# Point mutations in a minibinder against a helicase-associated domain-containing protein

The target is a helicase-associated domain-containing protein from Alphaproteobacteria, and the sequence used here may represent one domain of it.

Target sequence: MLAARFFWRLWTLDSMWEEGFEHMEEFVRTTGNAKVPAVHVCVDGFDLGRWAERQRAFRNSMDAERKARLEAFKGWIWDIRDLAWEDGFEHLEEFVAADGDASVPYKHITPDGFDLWRWVERQRIARNTMDPVRKRRFEALIGWTWQVKR

Starting binder, 65 residues: MTLEEQIAETYIERRALWGKSLRMLDEADGREFSPEEEREHDAIMARLAVLEARLDELKEMRRRQ

Predicted complex (target, then binder):
């Protein structure tokens, strides 16, 4: 029956969404947060990074139940610009943990190729328009200054 | 094979069968399945049920480790 085939299509698509959600659960369990890198592919070949990007792209058309389930993950982020900012800040936190303070050297590039000095300078330039919560996070870092020392 | 490898293989097969089911449904484009198509699709659904039970079992084994 045609109705039965529509059922199987909807069932299969729902099952596929649940597979992505299951991989998110495992990612959060192992890493502690839902900030999945765009390039993240799970060991079984599931492209979790792309799955997460698709959920963000369909934010406004997604049913409320699915939206709420994603939002329940620690660190789930809807706006890709917020994710990029968090990635940059995490690199700065790693630098502080390794080097003892937030005094990033001129032209410093991290071992994984991230231009940390350039990212930090962009944040300094944006000081006066930056979200106050983000401003406080910088100021909590040991050795952080809004002015580059000469 | 490790437990993680068994889980991964099971996910991979399930994903392939979902793809096959969707391709069959797309090709039919609203028409009735032929008897051959009906048998093939029923076999896919039966295999999917087996894989779901397998994943539940494998995940339970992993939880116990």
């Amino acid at each position: 029956m045609l109705a039965a085939r529509f059922f199987w299509r909807l069932w299969t698509l729902d099952s596929m969404w649940e597979e992505g959600f299951e991989h998110m659960e495992e990612f959060v369990r192992t890493t502690g947060n839902a900030k999945v890198p765009a390039v993240h592919v799970c060991v079984d070949g599931f492209d979790l990074g792309r799955w997460a990007e698709r959920q963000r792209a369909f934010r406004n058309s997604m049913d409320a139940e699915r939206k709420a389930r994603l939002e329940a993950f620690k660190g789930w982020i809807w706006d890709i610009r917020d994710l990029a900012w968090e990635d940059g800040f995490e690199h700065l936190e790693e630098f502080v943990a390794a080097d003892g303070d937030a005094s990033v050297p001129y032209k410093h590039i991290t071992p994984d190729g991230f231009d940390l000095w350039r990212w930090v300078e962009r944040q300094r330039i944006a000081r006066n328009t930056m979200d106050p919560v983000r401003k406080r996070r910088f100021e909590a870092l040991i050795g952080w200054t809004w002015q580059v020392k000469r | 094979m490790t437990l993680e490898e068994q889980i991964a293989e099971t996910y991979i097969e399930r994903r392939a069968l979902w793809g096959k089911s969707l391709r069959m449904l797309d090709e039919a484009d609203g028409r009735e399945f032929s008897p051959e198509e009906e048998r093939e699709h029923d076999a896919i659904m039966a295999r999917l049920a087996v894989l779901e039970a397998r994943l539940d079992e494998l995940k339970e084994m992993r939880r116990r480790q």

The site is mostly helical. It runs from the target's basic Arg5 and Arg9, past Trp8, Thr12, Leu13 and Met16, to an acidic region formed by Glu19, Glu22, Glu26 and the loop residue Asp44. The binder meets it with two helices and their connecting loop. All structures and outcomes described here come from computation, and no affinity has been measured.

Each mutation is made in the binder, on the running best, which begins as the starting design.

## Tyrosine 11 to histidine

Changing tyrosine 11 to histidine likely disfavors complex formation. In the first helix, Tyr11 lies against the target's Glu19, His23 and Asp44 and hydrogen-bonds to Glu22. The shorter histidine may be unable to span these residues, although the mutant cannot be placed reliably enough to tell. Tyr11 is retained.

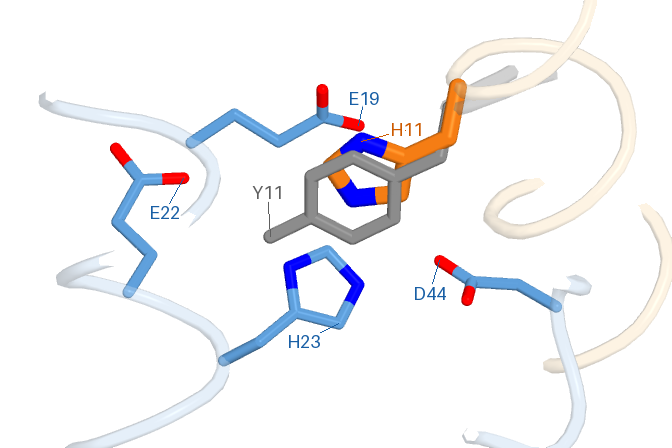
Tyrosine 11 (gray) to histidine (orange), with the target's Glu19, Glu22, His23 and Asp44 in blue. The close-ups each come from a single predicted structure, whose polar contacts are dashed; a bond that most other predictions lack is treated as absent in the text.

## Glutamate 4 to aspartate

The glutamate 4 to aspartate mutant is predicted to bind about as well as the running best. Neither side chain makes a steady contact with the target from this position early in the first helix, and the charge is conserved. The running best is unchanged.

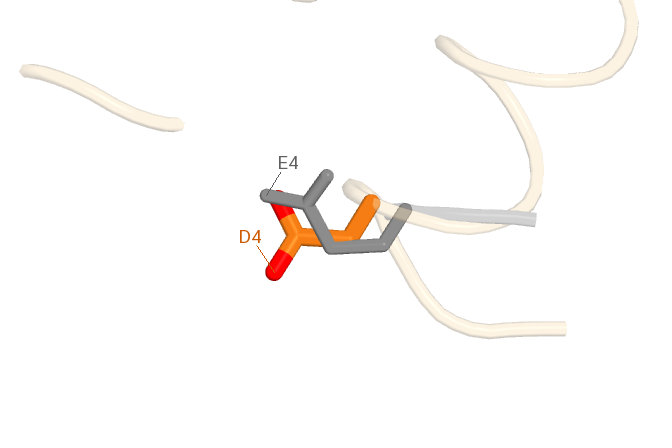
Glutamate 4 to aspartate, with no target residue near enough to be drawn.

## Arginine 62 to tyrosine

Consider arginine 62 to tyrosine, which tends to improve predicted binding. Near the end of the second helix, Arg62 forms a salt bridge with the target's Glu26, whereas Tyr62 only grazes Glu26 and Arg29. These contacts do not explain the gain, though a neutral ring may sit more comfortably near the target's positive Arg29. This mutant becomes the running best.

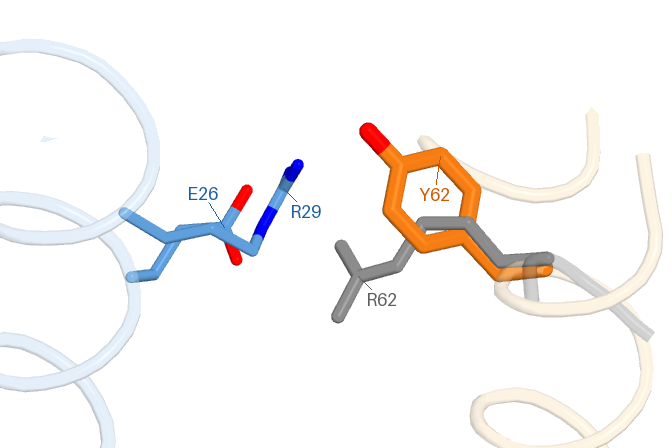
Arginine 62 to tyrosine, beside the target's Glu26 and Arg29.

## Serine 21 to proline

With serine 21 changed to proline, the binder is predicted to be far looser than the running best. Ser21 makes only marginal contact with the target's Thr12, and the mutant has no dependable placement. Proline lacks a backbone amide hydrogen and probably distorts the first helix. It is not kept.

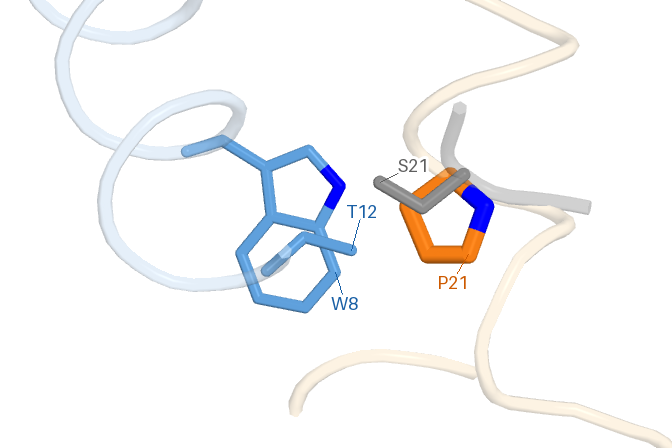
Serine 21 to proline, near the target's Trp8 and Thr12.

## Glutamate 32 to histidine

Glutamate 32 to histidine, compared with the running best, produces much looser predicted binding. Glu32 lies in the binder's loop and rests against the target's Met1. The mutant's position on the target is uncertain, and this modest contact does not readily account for so large an effect. Glu32 stays.

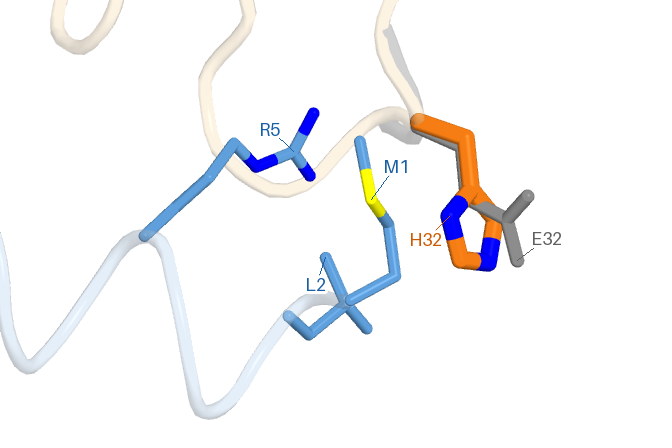
Glutamate 32 to histidine, overlaid on the earlier pose, with the target's Met1, Leu2 and Arg5.

## Arginine 15 to valine

Replacing arginine 15 with valine likely disfavors complex formation strongly. From the first helix, Arg15 forms salt bridges with the target's Glu19 and Asp44, hydrogen-bonds to the Asp44 backbone and leans on Phe46. Short, uncharged valine can supply none of the polar interactions, which may be why no reliable complex emerges. Arg15 is retained.

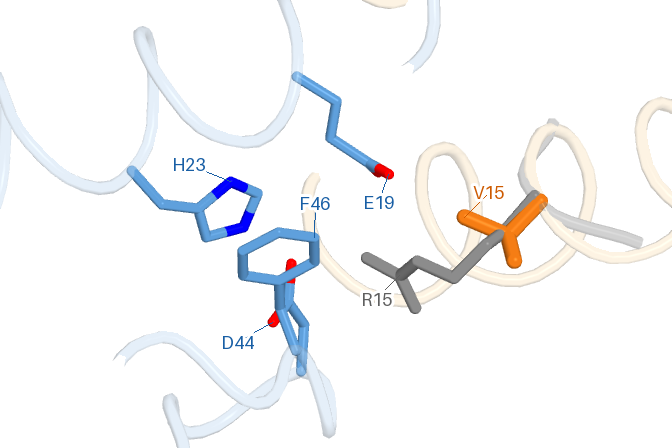
Arginine 15 to valine, overlaid on the earlier pose, with the target's Glu19, His23, Asp44 and Phe46.

## Serine 21 to asparagine

The serine 21 to asparagine mutant is predicted to bind better than the running best. Where serine only brushes the target's Thr12, the longer asparagine forms a hydrogen bond with it. This plausibly outweighs the accompanying loss of Tyr11's packing and Arg14's salt bridge with the target's Glu19. Asn21 joins Tyr62 in the running best.

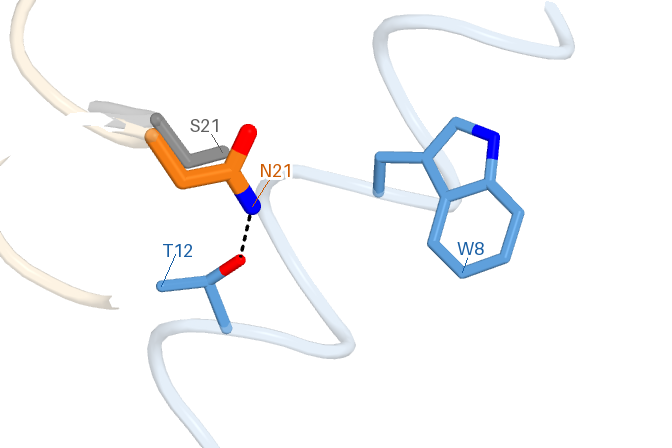
Serine 21 to asparagine, near the target's Trp8 and Thr12.

## Phenylalanine 33 to tyrosine

Consider phenylalanine 33 to tyrosine, which greatly worsens predicted binding. The loop residue Phe33 lies against the target's Arg5, an arrangement that suits an aromatic ring. Tyrosine preserves the ring, yet the mutant cannot be positioned with confidence. Its hydroxyl may be poorly accommodated, but the contacts do not establish this. Phe33 stays.

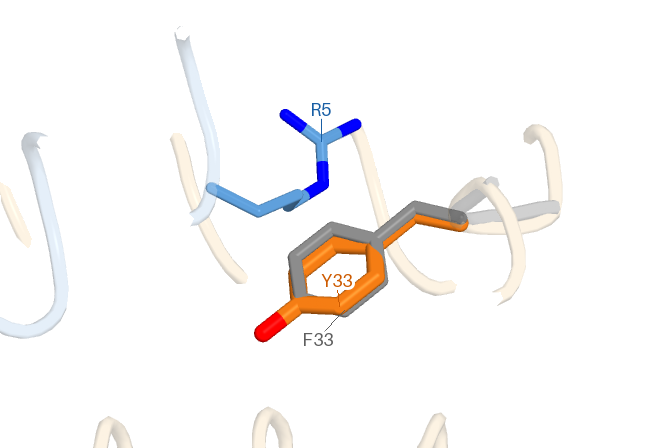
Phenylalanine 33 to tyrosine, overlaid on the earlier pose, with the target's Arg5.

## Phenylalanine 33 to glutamine

With phenylalanine 33 changed to glutamine, the binder is likely far looser than the running best. Gln33 still contacts the target's Arg5, but the binder shifts and its Arg15 loses the hydrogen bond to the target's Asp44 backbone. Together with the tyrosine mutant, this suggests that a wholly nonpolar ring helps seat the loop. The mutation is discarded.

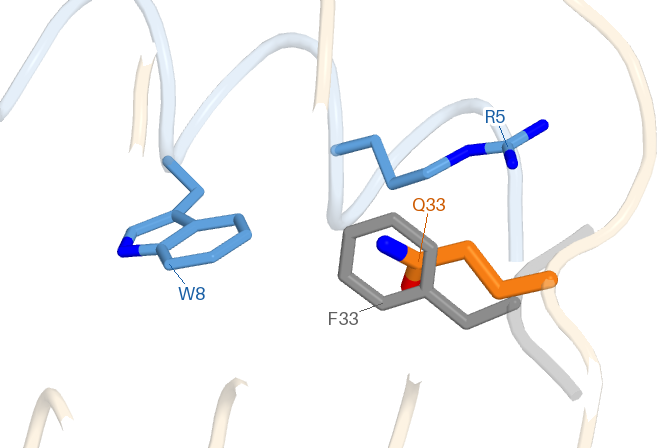
Phenylalanine 33 to glutamine, beside the target's Arg5 and Trp8.

## Arginine 15 to glutamate

Arginine 15 to glutamate produces much weaker predicted binding than the running best. It puts a negative charge where arginine pairs with the target's Glu19 and Asp44, and the mutant finds no convincing pose. Repulsion probably compounds the loss of the salt bridges. Arg15 remains.

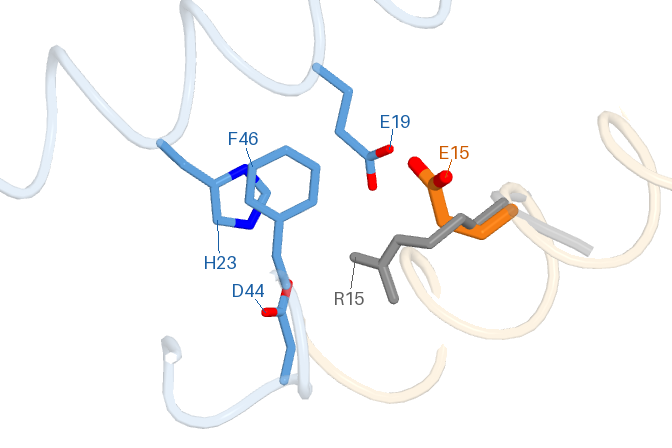
Arginine 15 to glutamate, overlaid on the earlier pose, with the target's Glu19, His23, Asp44 and Phe46.

## Arginine 15 to tyrosine

Changing arginine 15 to tyrosine likely disfavors complex formation by a wide margin. Tyrosine offers bulk and a hydrogen-bond donor, but no charge to complement the target's Glu19 and Asp44. The complex is again poorly defined, suggesting that size and polarity are insufficient here. The running best is unchanged.

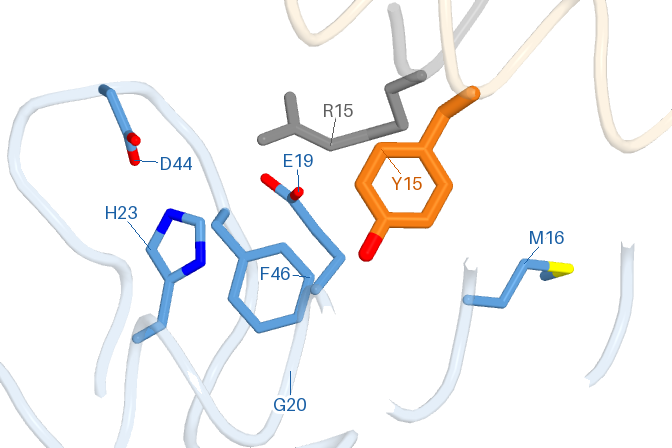
Arginine 15 to tyrosine, among target residues including Glu19, Asp44 and Phe46.

## Lysine 59 to valine

The lysine 59 to valine mutant is predicted to bind far worse than the running best. Lys59 reaches from the second helix to form a salt bridge with the target's Glu22. Valine lacks the charge and the length and is less favorable in helices, any of which could explain the mutant's uncertain placement. Lys59 is kept.

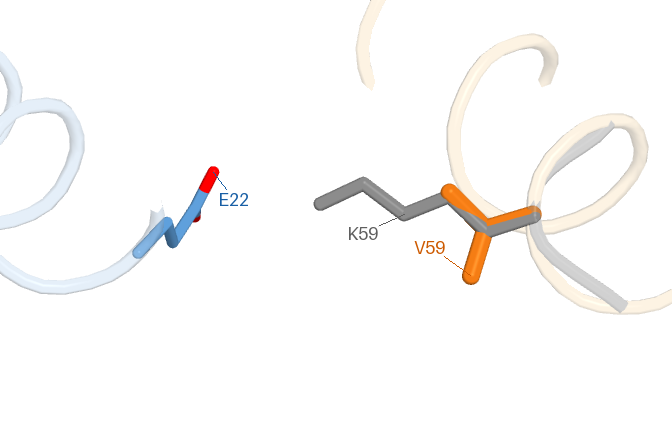
Lysine 59 to valine, overlaid on the earlier pose, with the target's Glu22.

## Tyrosine 11 to histidine, with Asn21 and Tyr62 present

Consider tyrosine 11 to histidine in this background, where it greatly worsens predicted binding. His11 preserves tyrosine's packing against the target's His23 and Asp44 but loses the hydrogen bond to Glu22. The reach of the tyrosine hydroxyl therefore appears important, consistent with the earlier result for this mutation. Tyr11 stays.

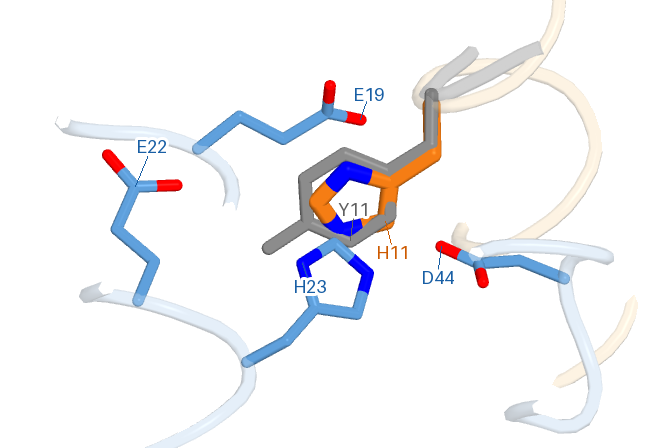
Tyrosine 11 to histidine, with the target's Glu19, Glu22, His23 and Asp44.

## Leucine 22 to aspartate

With leucine 22 changed to aspartate, the binder is expected to be far looser than the running best. Leu22, in the first helix, covers the target's Thr12, Leu13 and Met16. Asp22 gives up this packing and forms a salt bridge with the target's Arg9, apparently poor compensation for placing a charge beside a largely nonpolar patch. Leu22 is retained.

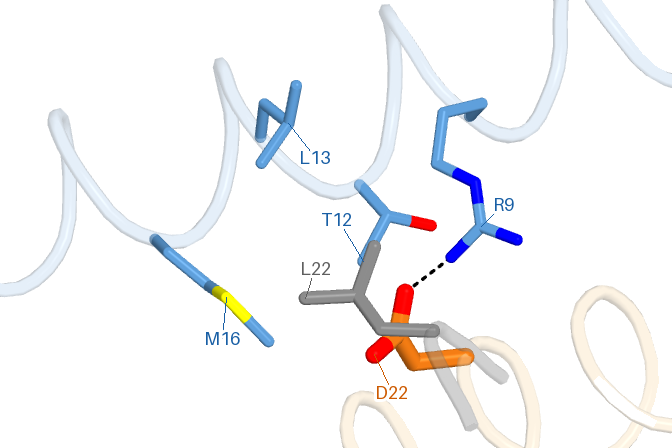
Leucine 22 to aspartate, with the target's Arg9, Thr12, Leu13 and Met16.

## Histidine 41 to asparagine

Histidine 41 to asparagine produces looser predicted binding than the running best. His41, in the second helix, rests against the target's Trp8, which the smaller asparagine scarcely reaches. The loss of ring surface against the indole is a plausible cause. His41 remains.

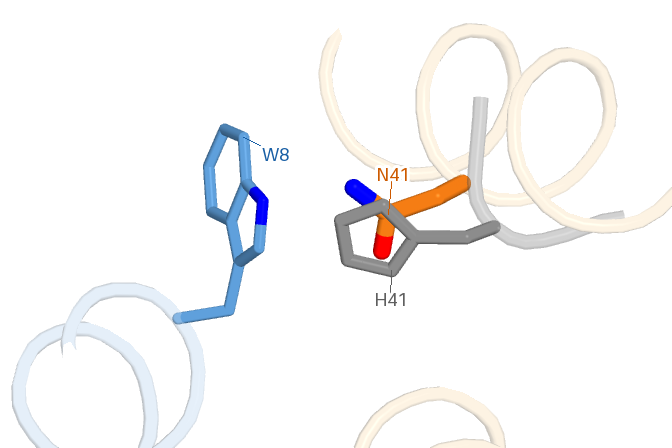
Histidine 41 to asparagine, beside the target's Trp8.

## Aspartate 26 to tyrosine

Replacing aspartate 26 with tyrosine likely disfavors complex formation strongly. Asp26, late in the first helix, forms a salt bridge with the target's Arg9. The mutant yields no trustworthy pose, so the lost charge cannot be separated from the added bulk as a cause. Asp26 is kept.

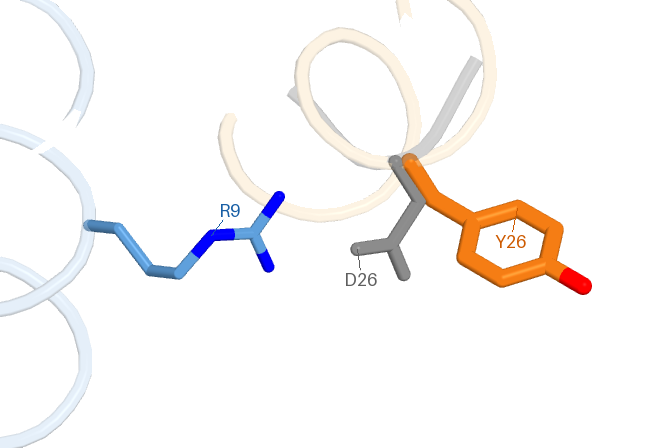
Aspartate 26 to tyrosine, overlaid on the earlier pose, with the target's Arg9.

## Tryptophan 18 to arginine

The tryptophan 18 to arginine mutant is predicted to bind worse than the running best. Trp18, in the first helix, lies across the target's Thr12, Ser15, Met16 and Glu19. Arg18 contacts only Ser15 and Met16, hydrogen-bonding to the Ser15 backbone, and the binder's Leu22 loses contact with Thr12. A charged group may be ill suited to this spot beside the target's Met16. The mutation is not adopted.

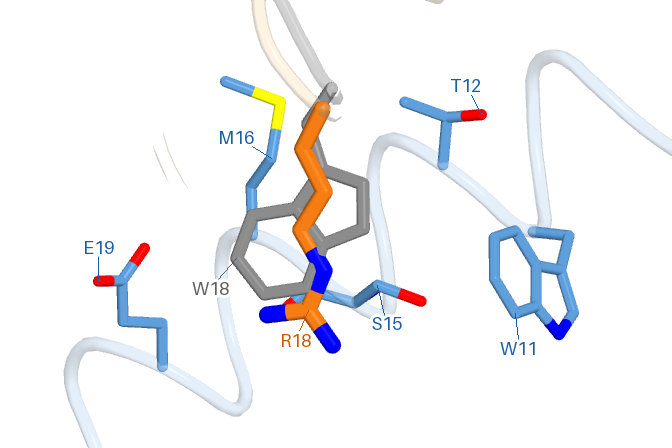
Tryptophan 18 to arginine, with the target's Trp11, Thr12, Ser15, Met16 and Glu19.

## Arginine 15 to phenylalanine

Consider arginine 15 to phenylalanine, which greatly worsens predicted binding. A phenyl ring could in principle pack against the target's Phe46, but it cannot replace arginine's polar interactions with Glu19 and Asp44. As with valine, glutamate and tyrosine, no well-defined complex results, pointing to the positive charge as the shared missing feature. Arg15 stays.

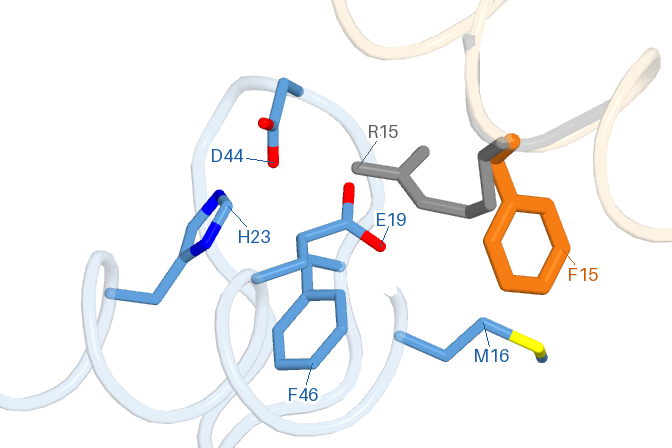
Arginine 15 to phenylalanine, among target residues including Glu19, Asp44 and Phe46.

## Tryptophan 18 to leucine

With tryptophan 18 changed to leucine, the binder is predicted to be far tighter than the running best. Leu18 keeps contact with the target's Ser15 and Met16, gives up Thr12 and Glu19, and gains Trp11. The binder's Tyr11 now also packs against the target's Glu19 and Glu22. The gain comes even though the binder's Glu52 approaches the like-charged Glu22 and its Leu22 leaves Thr12. That last loss also occurs with Arg18, so it is unlikely to decide the outcome. A compact nonpolar side chain may let the helix settle better than either bulky tryptophan or charged arginine. Leu18 is carried forward.

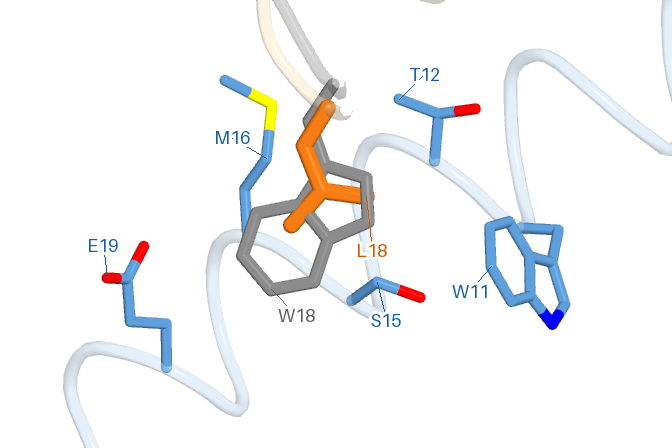
Tryptophan 18 to leucine, with the target's Trp11, Thr12, Ser15, Met16 and Glu19.

## The final design

The best design overall combines tryptophan 18 to leucine, serine 21 to asparagine and arginine 62 to tyrosine. Its interface is modelled with confidence, and its predicted binding is far better than that of the starting design. In this complex, Tyr62 hydrogen-bonds to the target's Arg29.

Final binder: MTLEEQIAETYIERRALLGKNLRMLDEADGREFSPEEEREHDAIMARLAVLEARLDELKEMYRRQ

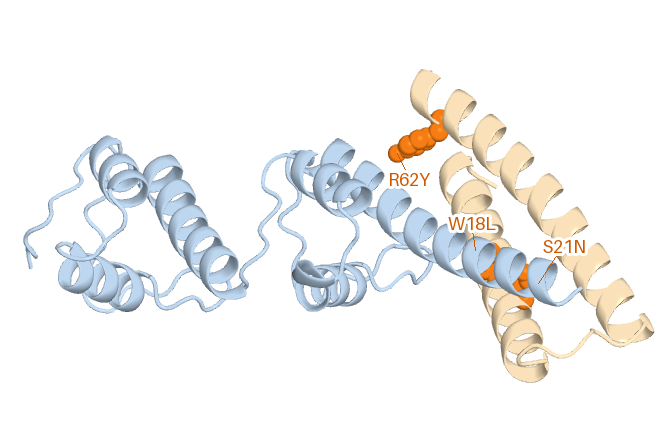
The final complex, with the target in pale blue, the binder in pale orange and the side chains that differ from the start as orange spheres.

## What the predictions favor for this target

At the target's acidic region, the predictions favor arginine at binder position 15 for Glu19 and Asp44, with tyrosine at 11 and lysine at 59 for Glu22. At the basic end, they favor aspartate at binder position 26 for the target's Arg9 and phenylalanine at 33 against Arg5. Glutamate is preferred to histidine at loop position 32, for unclear reasons.

The middle of the site appears to want close, mostly nonpolar packing. Binder leucines at 18 and 22 cover the target's Trp11, Leu13 and Met16, while histidine at 41 meets Trp8 and asparagine at 21 hydrogen-bonds to Thr12. At the periphery, binder position 62 does better with tyrosine than arginine, and position 4 accepts either acidic residue.

The predictions argue against removing the charges at binder positions 15, 26 and 59, introducing charge at 18 or 22, shortening the side chains at 11 and 41, adding polarity at 33, and placing proline at 21 within the first helix.